Substitutions in an antibody Fv against dephospho-CoA kinase

The target was dephospho-CoA kinase from Hyphomicrobiales.

Target sequence: MKIIGLTGSIAMGKSTTASFFKQAGIPVFSADEAVQQLYKSNPTVSLIARIFPDVVENGRVNNQELSKILAKDHEKLQILEKTIHPLVRKKEQKFIEKARQQGKELVVLDIPLLFETKSESRVDSVVVVSAPPEIQKKRAMSRPNMSEEKFAILNNRQMSDEEKKERADFVIDTGKDLEDTRKQVLHVIKKLSKDPSLKN

Starting Fv, with heavy chain (HC) and light chain (LC) each numbered sequentially: VH: EVQLVQSGGDLVQPGGSLRLSCAVSGFTLHRAAMTWVRQAPGRGLEWVSLIVGKNTTEYADSVKGRFTISRDNSKNTLYLQMNSLRVEDTAVYYCARYNTNTPGGAGLDYWGQGTLVTVSS VL: DIQMTQSPSALSASVGDRVTITCQASQDIYKRLNWYQQKPGKAPKLLIYDASNLHTGVPSRFSGGGSGTDFTFTISSLQPEDIATYYCHQYLGWTETFGQGTKVELK

Here is the predicted structure of the unmutated complex.
């Protein structure tokens, strides 16, 4: 079984690309979805309750109050990230194990900060999603509560798109239409798969 | 300076009731994460109960339904109401604070001096 | 309930010796484990939180390690003031558990 690491800068079309892998029958693990699930369950809720008691009521985390605290306090954000990171990694490991037991040939790990966290060693092939800078900016600015200043901050916190593309095994260009993106996904699947039924 | 000053320990008969107090100073008790831990004579530490946030509480199975943790924010005092006391509840009871708002998790960084509860006929 | 098993239950060592205490959890508790020191007639004192982090003001001869189910606590060079009982403590879920304790004595 080969493990594909899927990454890309903000607003490059990674979620669309991930959906095309799913549509082709490839299991996809989303780190962001795993984090959202963790915030709704133990052990995360009980750990947050002890560290950030002000955001817990009736055994539940108030995500709005938590976000307000984390926006004001960088140290608390780091504590929360260190708390959650091992739990996400455990969910990822269980996902891989399940896919292997099911006889899957390929899986995708959706890892937004793959290079920044030096996560290349956890995957067999790296796929970078990219679009021209003007398209990236246009997509980012269409999001609610996004500004040019906010976009610049978020984009500058990551490794540059050019560096990511240099390190990638495959680059998926989302700058054209969705069908073009889908065909590039199918090409990556064909190159990495030994199963003729996954070739389209 | 953070201080936890305990009171309310006594000798009681089985089936009796007792309320332990833990008066805090040097921090705001409001919504703080607090716990009770007990130690029977010559034995190890046993977690009893916690309170966190607005009214999130949890209890060890051995005391559930008999003990109630609470606090009065106007008095900065944590309480443990103990009902239907048994001989095996005989212990030194400690209140303690979870380290809140600091890096690295929820260690119990400040402890009260302990108060003895003896349940004996 | 998550069971915590400490080893050994008691040990004797000389000043300057390296002391190692282990704690095993009945299930994965990640790094949600603390270590406390308790001297006779005193409340416990926090030494190590989340498996390996030294609490403020604790001497550097104390250290902790491990994750998952197997944890270690080490005193690199035993001092006379380190004679005490040591407890591990898990806090993964809503309920918490202490190990049974390890009594450290001078030879």
């Amino acid at each position: 079984m080969k493990i594909i690491g899927l990454t890309g800068s903000i607003a490059m079309g990674k979620s669309t690309t991930a959906s095309f892998f799913k549509q082709a029958g490839i299991p996809v693990f989303s780190a962001d979805e795993a984090v959202q699930q963790l915030y709704k369950s133990n052990p995360t809720v009980s750990l947050i309750a002890r560290i950030f008691p002000d955001v817990v009521e009736n055994g539940r985390v108030n995500n709005q109050e938590l976000s307000k605290i984390l926006a004001k306090d960088h140290e608390k954000l780091q504590i929360l990230e260190k708390t959650i990171h091992p739990l996400v990694r455990k969910k990822e490991q269980k996902f891989i194990e399940k896919a292997r037991q099911q006889g899957k040939e390929l899986v995708v790990l959706d890892i937004p900060l793959l290079f920044e966290t030096k996560s290349e060693s956890r995957v067999d092939s790296v796929v970078v999603v990219s679009a021209p800078p003007e398209i990236q900016k246009k997509r980012a600015m269409s999001r609610p509560n996004m500004s040019e200043e906010k976009f610049a901050i978020l984009n500058n916190r990551q490794m540059s798109d050019e560096e990511k593309k240099e390190r990638a095994d495959f680059v998926i260009d989302t700058g054209k239409d969705l069908e073009d993106t889908r065909k590039q996904v199918l090409h990556v699947i064909k190159k990495l798969s030994k199963d003729p039924s996954l070739k389209n | 300076e953070v201080q936890l000053v305990q009171s309310g320990g006594d000798l009681v008969q089985p089936g009796g009731s007792l309320r332990l107090s833990c008066a805090v100073s040097g921090f705001t008790l409001h919504r703080a994460a607090m716990t009770w831990v007990r130690q029977a004579p010559g034995r190890g530490l046993e977690w009893v109960s916690l309170i966190v946030g607005k009214n999130t509480t949890e209890y060890a199975d051995s005391v559930k339904g008999r003990f109630t943790i609470s606090r009065d924010n106007s008095k900065n005092t944590l309480y443990l109401q103990m009902n239907s006391l048994r001989v095996e509840d005989t212990a030194v009871y400690y209140c303690a604070r979870y380290n809140t708002n600091t890096p690295g998790g929820a260690g119990l960084d400040y402890w009260g001096q302990g108060t003895l509860v003896t349940v004996s006929s | 309930d998550i069971q915590m098993t400490q080893s050994p239950s008691a040990l004797s060592a000389s000043v300057g010796d390296r002391v190692t205490i282990t704690c095993q959890a009945s299930q994965d508790i990640y790094k949600r484990l603390n270590w406390y020191q308790q001297k006779p007639g005193k409340a416990p004192k926090l030494l190590i939180y989340d498996a390996s982090n030294l609490h403020t003001g604790v001497p550097s001869r104390f250290s902790g390690g491990g994750s998952g189910t197997d944890f270690t606590f080490t005193i690199s060079s035993l001092q006379p003031e380190d004679i005490a009982t040591y407890y591990c403590h898990q806090y993964l879920g809503w309920t918490e558990t202490f190990g049974q304790g390890t009594k450290v004595e001078l030879k």

All structures and effects on binding were predicted computationally, and none was measured.

1. The predicted effect of HC G107A on affinity was detrimental. HC Gly107, in CDR-H3, had made no steady contact with the target, yet with alanine there the complex could not be modelled reliably. Glycine permits backbone angles and tight spacing that other residues do not, so the loop may have needed it to hold its shape. The starting design was kept.

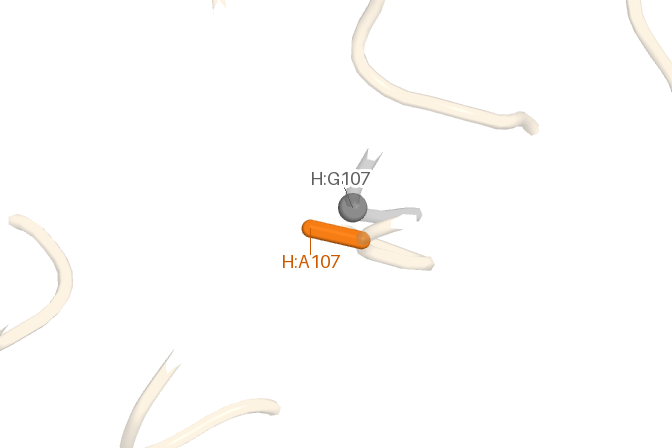
HC G107A, with the old side chain in gray and the new one in orange; target residues, blue in these close-ups, are too distant to appear here. Only one of the repeated predictions is pictured each time, with dashes for its possible hydrogen bonds; a bond that most other predictions lack is treated as absent in the text.

2. Carrying HC P103W, the Fv was predicted to be a weaker binder than the best design so far. HC Pro103, in CDR-H3, had rested against target Ile79, whereas the tryptophan variant found no dependable binding position. A large indole ring may have been too much to accommodate beside this helix. The swap was dropped.

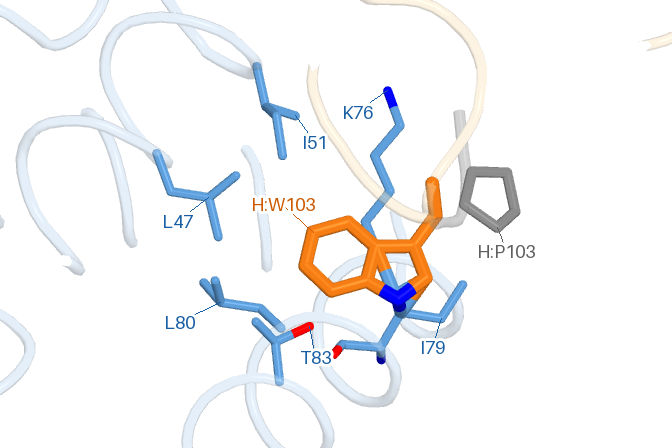
HC P103W with target Leu47, Ile51, Lys76, Ile79, Leu80 and Thr83.

3. Against the target, the HC T100F variant was predicted to perform on par with the best design so far. Threonine and phenylalanine at this CDR-H3 position both lay against target Pro53, and nearby HC Tyr98 gained a hydrogen bond to target Arg50. The ring reached no new partner, which may explain why its extra hydrophobic surface brought no advantage. Threonine was retained.

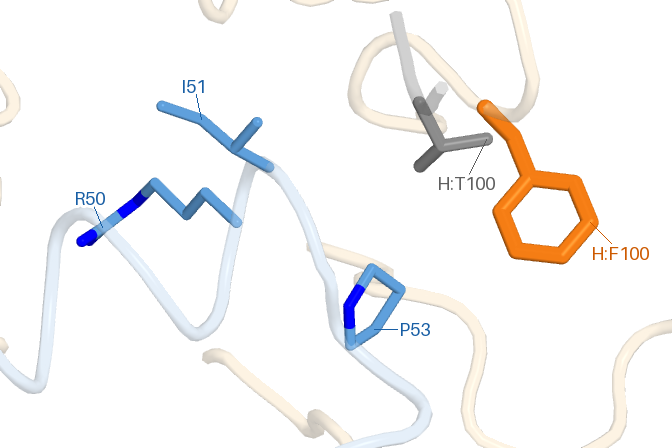
HC T100F with target Arg50, Ile51 and Pro53.

4. Bearing HC A106I, the Fv was predicted to bind the target more strongly. HC Ala106, in CDR-H3, had contacted target Arg50, and isoleucine kept that contact while also reaching target Ile51. The branched hydrocarbon probably filled space against the helix that a methyl group had left open, outweighing the loss of the contact between HC Pro103 and target Ile79. This variant became the best design so far.

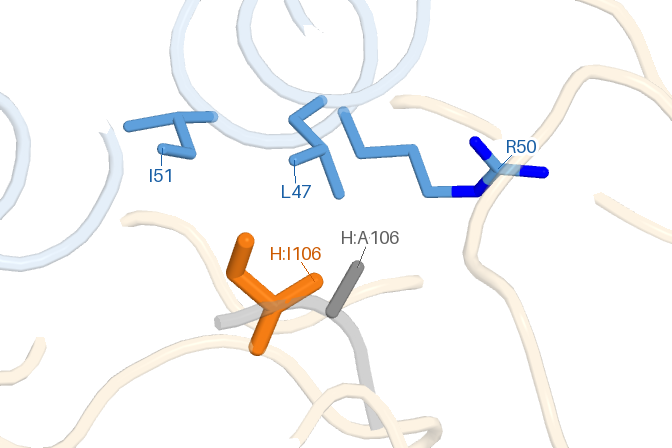
HC A106I with target Leu47, Arg50 and Ile51.

5. Introduced into the best design so far, HC L50Y severely impaired predicted binding. HC Leu50, in CDR-H2, had only grazed target Arg50, but the tyrosine variant gave no credible arrangement of the complex. Target Arg50 was already surrounded by HC Tyr98, HC Ile106, LC Tyr91 and LC Glu96, and a larger, more polar side chain may have disturbed that pocket. Leucine was retained.

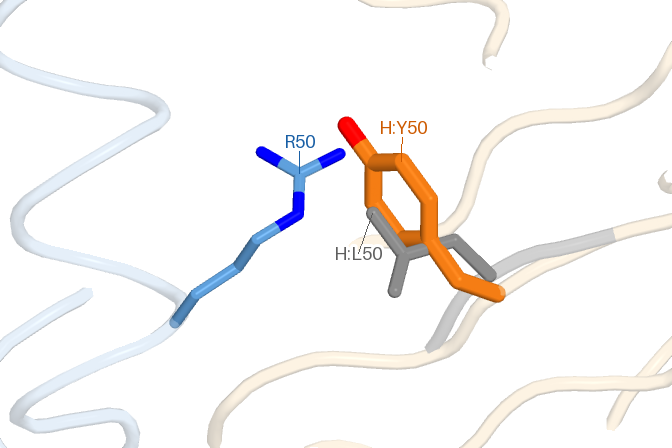
HC L50Y, laid onto the earlier design's pose, with target Arg50.

6. Predicted binding improved after HC A32Y. At this CDR-H1 position, alanine and tyrosine alike made only marginal contact with target Pro53. Elsewhere, HC Thr56 came to lie against target Val56, and HC Arg31 lost its nonpolar contact with target Asp54. The direct contacts did not explain the gain, although the ring may have helped to position the neighbouring loops. The swap was carried forward alongside HC A106I.

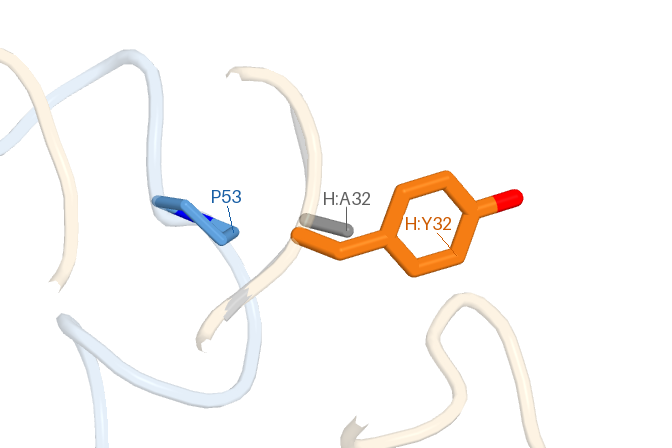
HC A32Y with target Pro53.

7. The expected effect of HC A33I on affinity was strongly detrimental. HC Ala33, in CDR-H1, had sat against target Arg50, and isoleucine touched both Arg50 and Ala49 of the target. The added contact was therefore no guide to the outcome. A plausible reading was that alanine already filled the available space, so that a branched side chain crowded the helix. Alanine was retained.

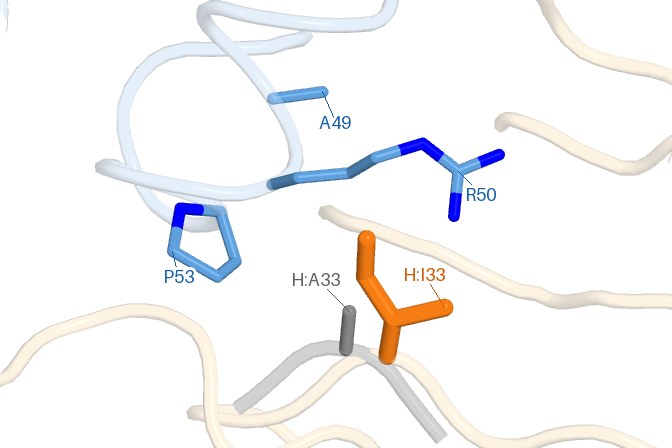
HC A33I with target Ala49, Arg50 and Pro53.

8. With HC L50Q, the Fv was predicted to be a much weaker binder than the best design so far. Glutamine, like leucine, merely brushed target Arg50. LC Arg32 gained a contact with target Thr83, while HC Thr56 lost its contact with target Val56, but these shifts seemed small for so large a decline. Together with the tyrosine result, this suggested that HC Leu50 supported the pocket through its nonpolar character and shape, neither of which an amide would reproduce. The swap was rejected.

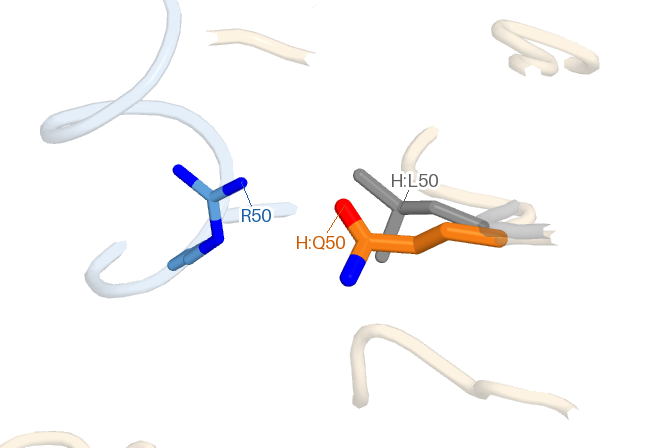
HC L50Q with target Arg50.

9. The HC Y32R variant performed worse in the prediction than the best design so far. Arginine stayed at the fringe of target Pro53, as tyrosine had, and formed no salt bridge. Again LC Arg32 picked up target Thr83, and HC Thr56 parted from target Val56. Since tyrosine outperformed both a small residue and a long, charged one, its aromatic ring probably helped indirectly, perhaps by bracing CDR-H1. Tyrosine was kept.

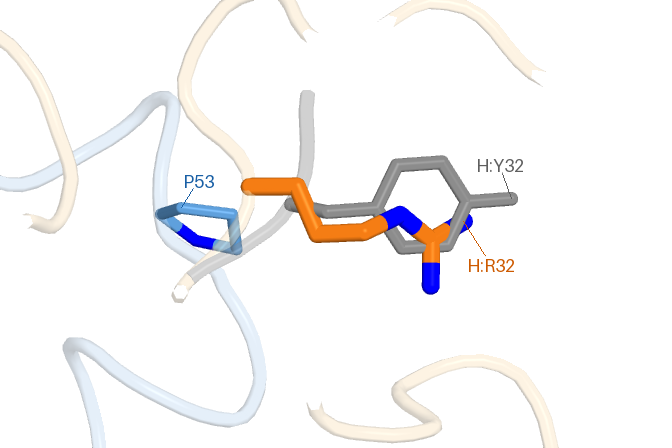
HC Y32R with target Pro53.

10. The LC R32F substitution was expected to make the Fv bind more strongly. LC Arg32, in CDR-L1, had lain against target Leu47, and phenylalanine extended this contact to target Thr83 and Leu87. These helical residues formed a largely nonpolar patch, which probably suited an aromatic ring better than a charged guanidinium group. This variant, now carrying three swaps, became the best design so far.

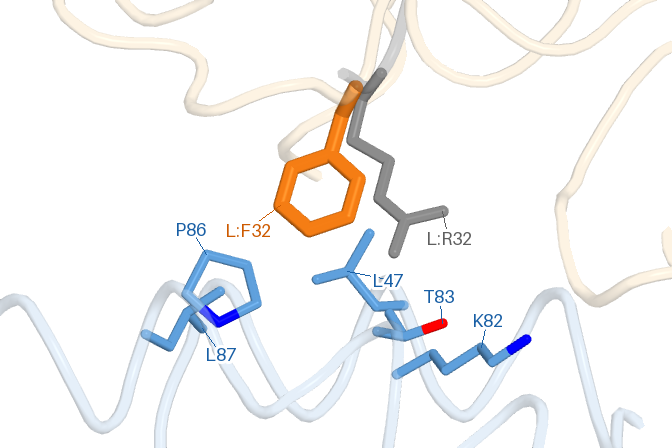
LC R32F with target Leu47, Lys82, Thr83, Pro86 and Leu87.

11. Placed in the best design so far, HC V52A did not appreciably alter predicted binding. HC Val52, in CDR-H2, had contacted target Ala49 and Pro53, whereas alanine reached only Ala49. HC Lys54 gained backbone-to-backbone hydrogen bonds with target Val56 and Asn58, and HC His30 gained a hydrogen bond to target Asp54. In exchange, the hydrogen bonds from HC Asn55 to the target Asn58 backbone and from the LC Leu92 backbone to target Ser46 disappeared. The gains and losses apparently balanced, and valine was retained.

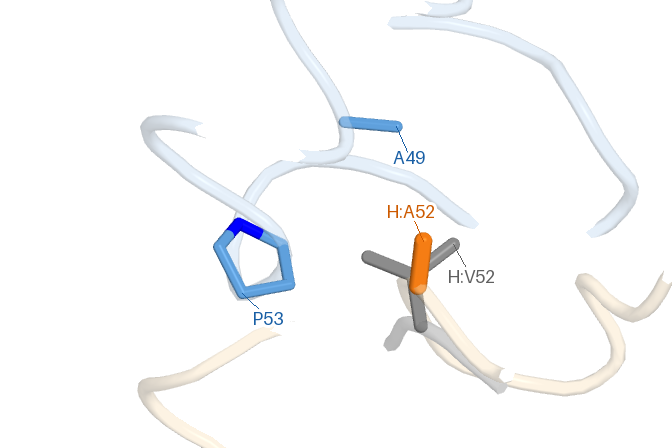
HC V52A with target Ala49 and Pro53.

12. Predicted binding remained comparable after HC P103N. By this stage HC Pro103 had no persistent target contact, and asparagine only skimmed target Lys82. New hydrogen bonds joined HC His30 to target Asp54 and the HC Gly104 backbone to target Thr83, and LC Lys31 met target Pro86, all without net benefit. Proline's rigidity thus appeared dispensable here, consistent with bulk having been the problem with tryptophan in the earlier design. The swap was not adopted.

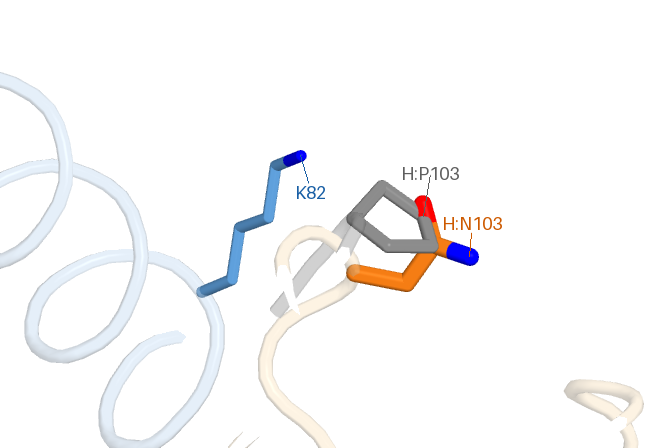
HC P103N with target Lys82.

13. No effect on affinity was expected from HC T100V. HC Thr100 now lay against target Ile51, and valine, which has a similar shape with a methyl in place of the hydroxyl, touched both Ile51 and Ile79 of the target. As with phenylalanine, greater hydrophobicity brought no clear gain, suggesting a tolerant position. Threonine stayed.

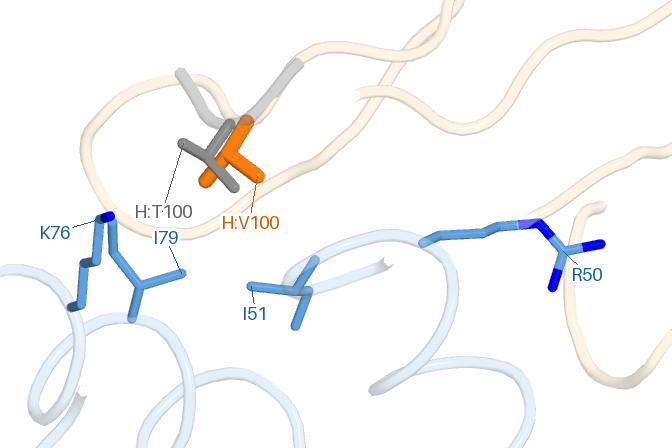
HC T100V with target Arg50, Ile51, Lys76 and Ile79.

14. Carrying LC W94N, the Fv was predicted to bind far more weakly than the best design so far. LC Trp94, in CDR-L3, had hydrogen-bonded to target Asn42 and covered target Val45, Ser46 and Ala49. With asparagine, the complex could no longer be placed with confidence. An amide can form hydrogen bonds but lacks the reach and broad face of an indole, so the swap probably removed an anchor. Tryptophan was retained.

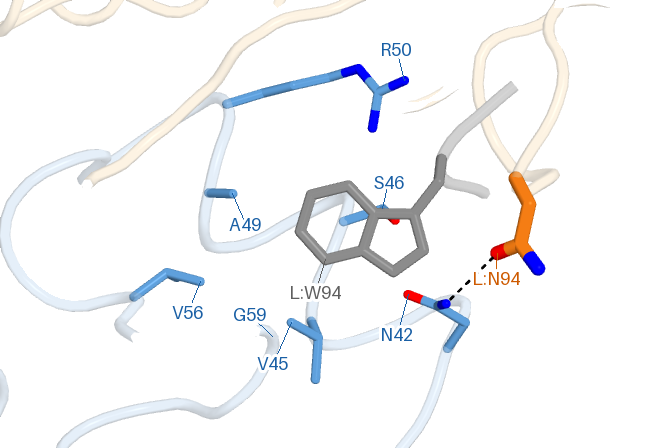
LC W94N with target Asn42, Val45, Ser46, Ala49, Arg50, Val56 and Gly59.

The best design overall was variant 10, which combined HC A32Y, HC A106I and LC R32F. Its predicted binding was far better than that of the starting design, although the interface was modelled with only moderate confidence.

Final sequence: VH: EVQLVQSGGDLVQPGGSLRLSCAVSGFTLHRYAMTWVRQAPGRGLEWVSLIVGKNTTEYADSVKGRFTISRDNSKNTLYLQMNSLRVEDTAVYYCARYNTNTPGGIGLDYWGQGTLVTVSS VL: DIQMTQSPSALSASVGDRVTITCQASQDIYKFLNWYQQKPGKAPKLLIYDASNLHTGVPSRFSGGGSGTDFTFTISSLQPEDIATYYCHQYLGWTETFGQGTKVELK

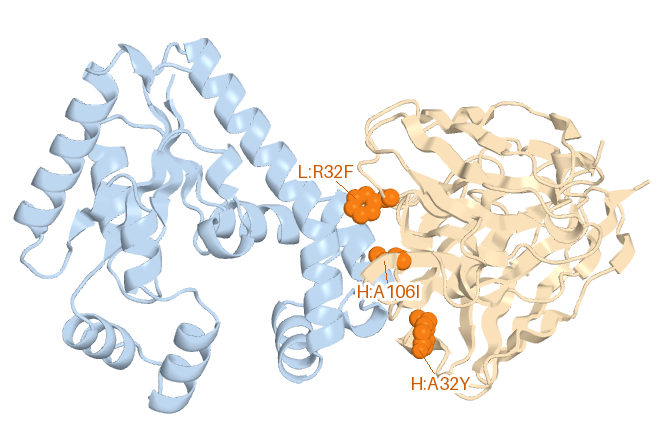
The final complex, with the target in pale blue, the binder in pale orange and the side chains that differ from the start as orange spheres.

Overall, the predictions favored a binder that enclosed target Arg50 and covered the nonpolar helical surface around it. HC Ala33, HC Tyr98, HC Ile106 and LC Tyr91 lay against this arginine, while LC Glu96 supplied a salt bridge and the LC Gly93 backbone a hydrogen bond. Salt bridges from HC Arg31 to target Asp54 and from LC Asp28 to target Lys90 flanked the site, and HC Asn55 and Thr56 hydrogen-bonded to the target loop at Asn58 and Gly59. Of these positions, only HC 33 and HC 106 were varied, so the importance of the others was not tested.

The preferred side chains were a branched hydrophobic residue at HC 106 for target Ile51, an aromatic ring at LC 32 for target Leu47, Thr83 and Leu87, and tryptophan at LC 94 for the stretch from target Asn42 to Ala49. Tyrosine at HC 32, leucine at HC 50 and glycine at HC 107 were also favored despite little or no direct contact, while HC 52 and HC 100 tolerated the swaps tried. The predictions argued against added bulk at HC 33, HC 103 or HC 107, polar replacements at HC 50, arginine at either position 32, and a small polar residue at LC 94.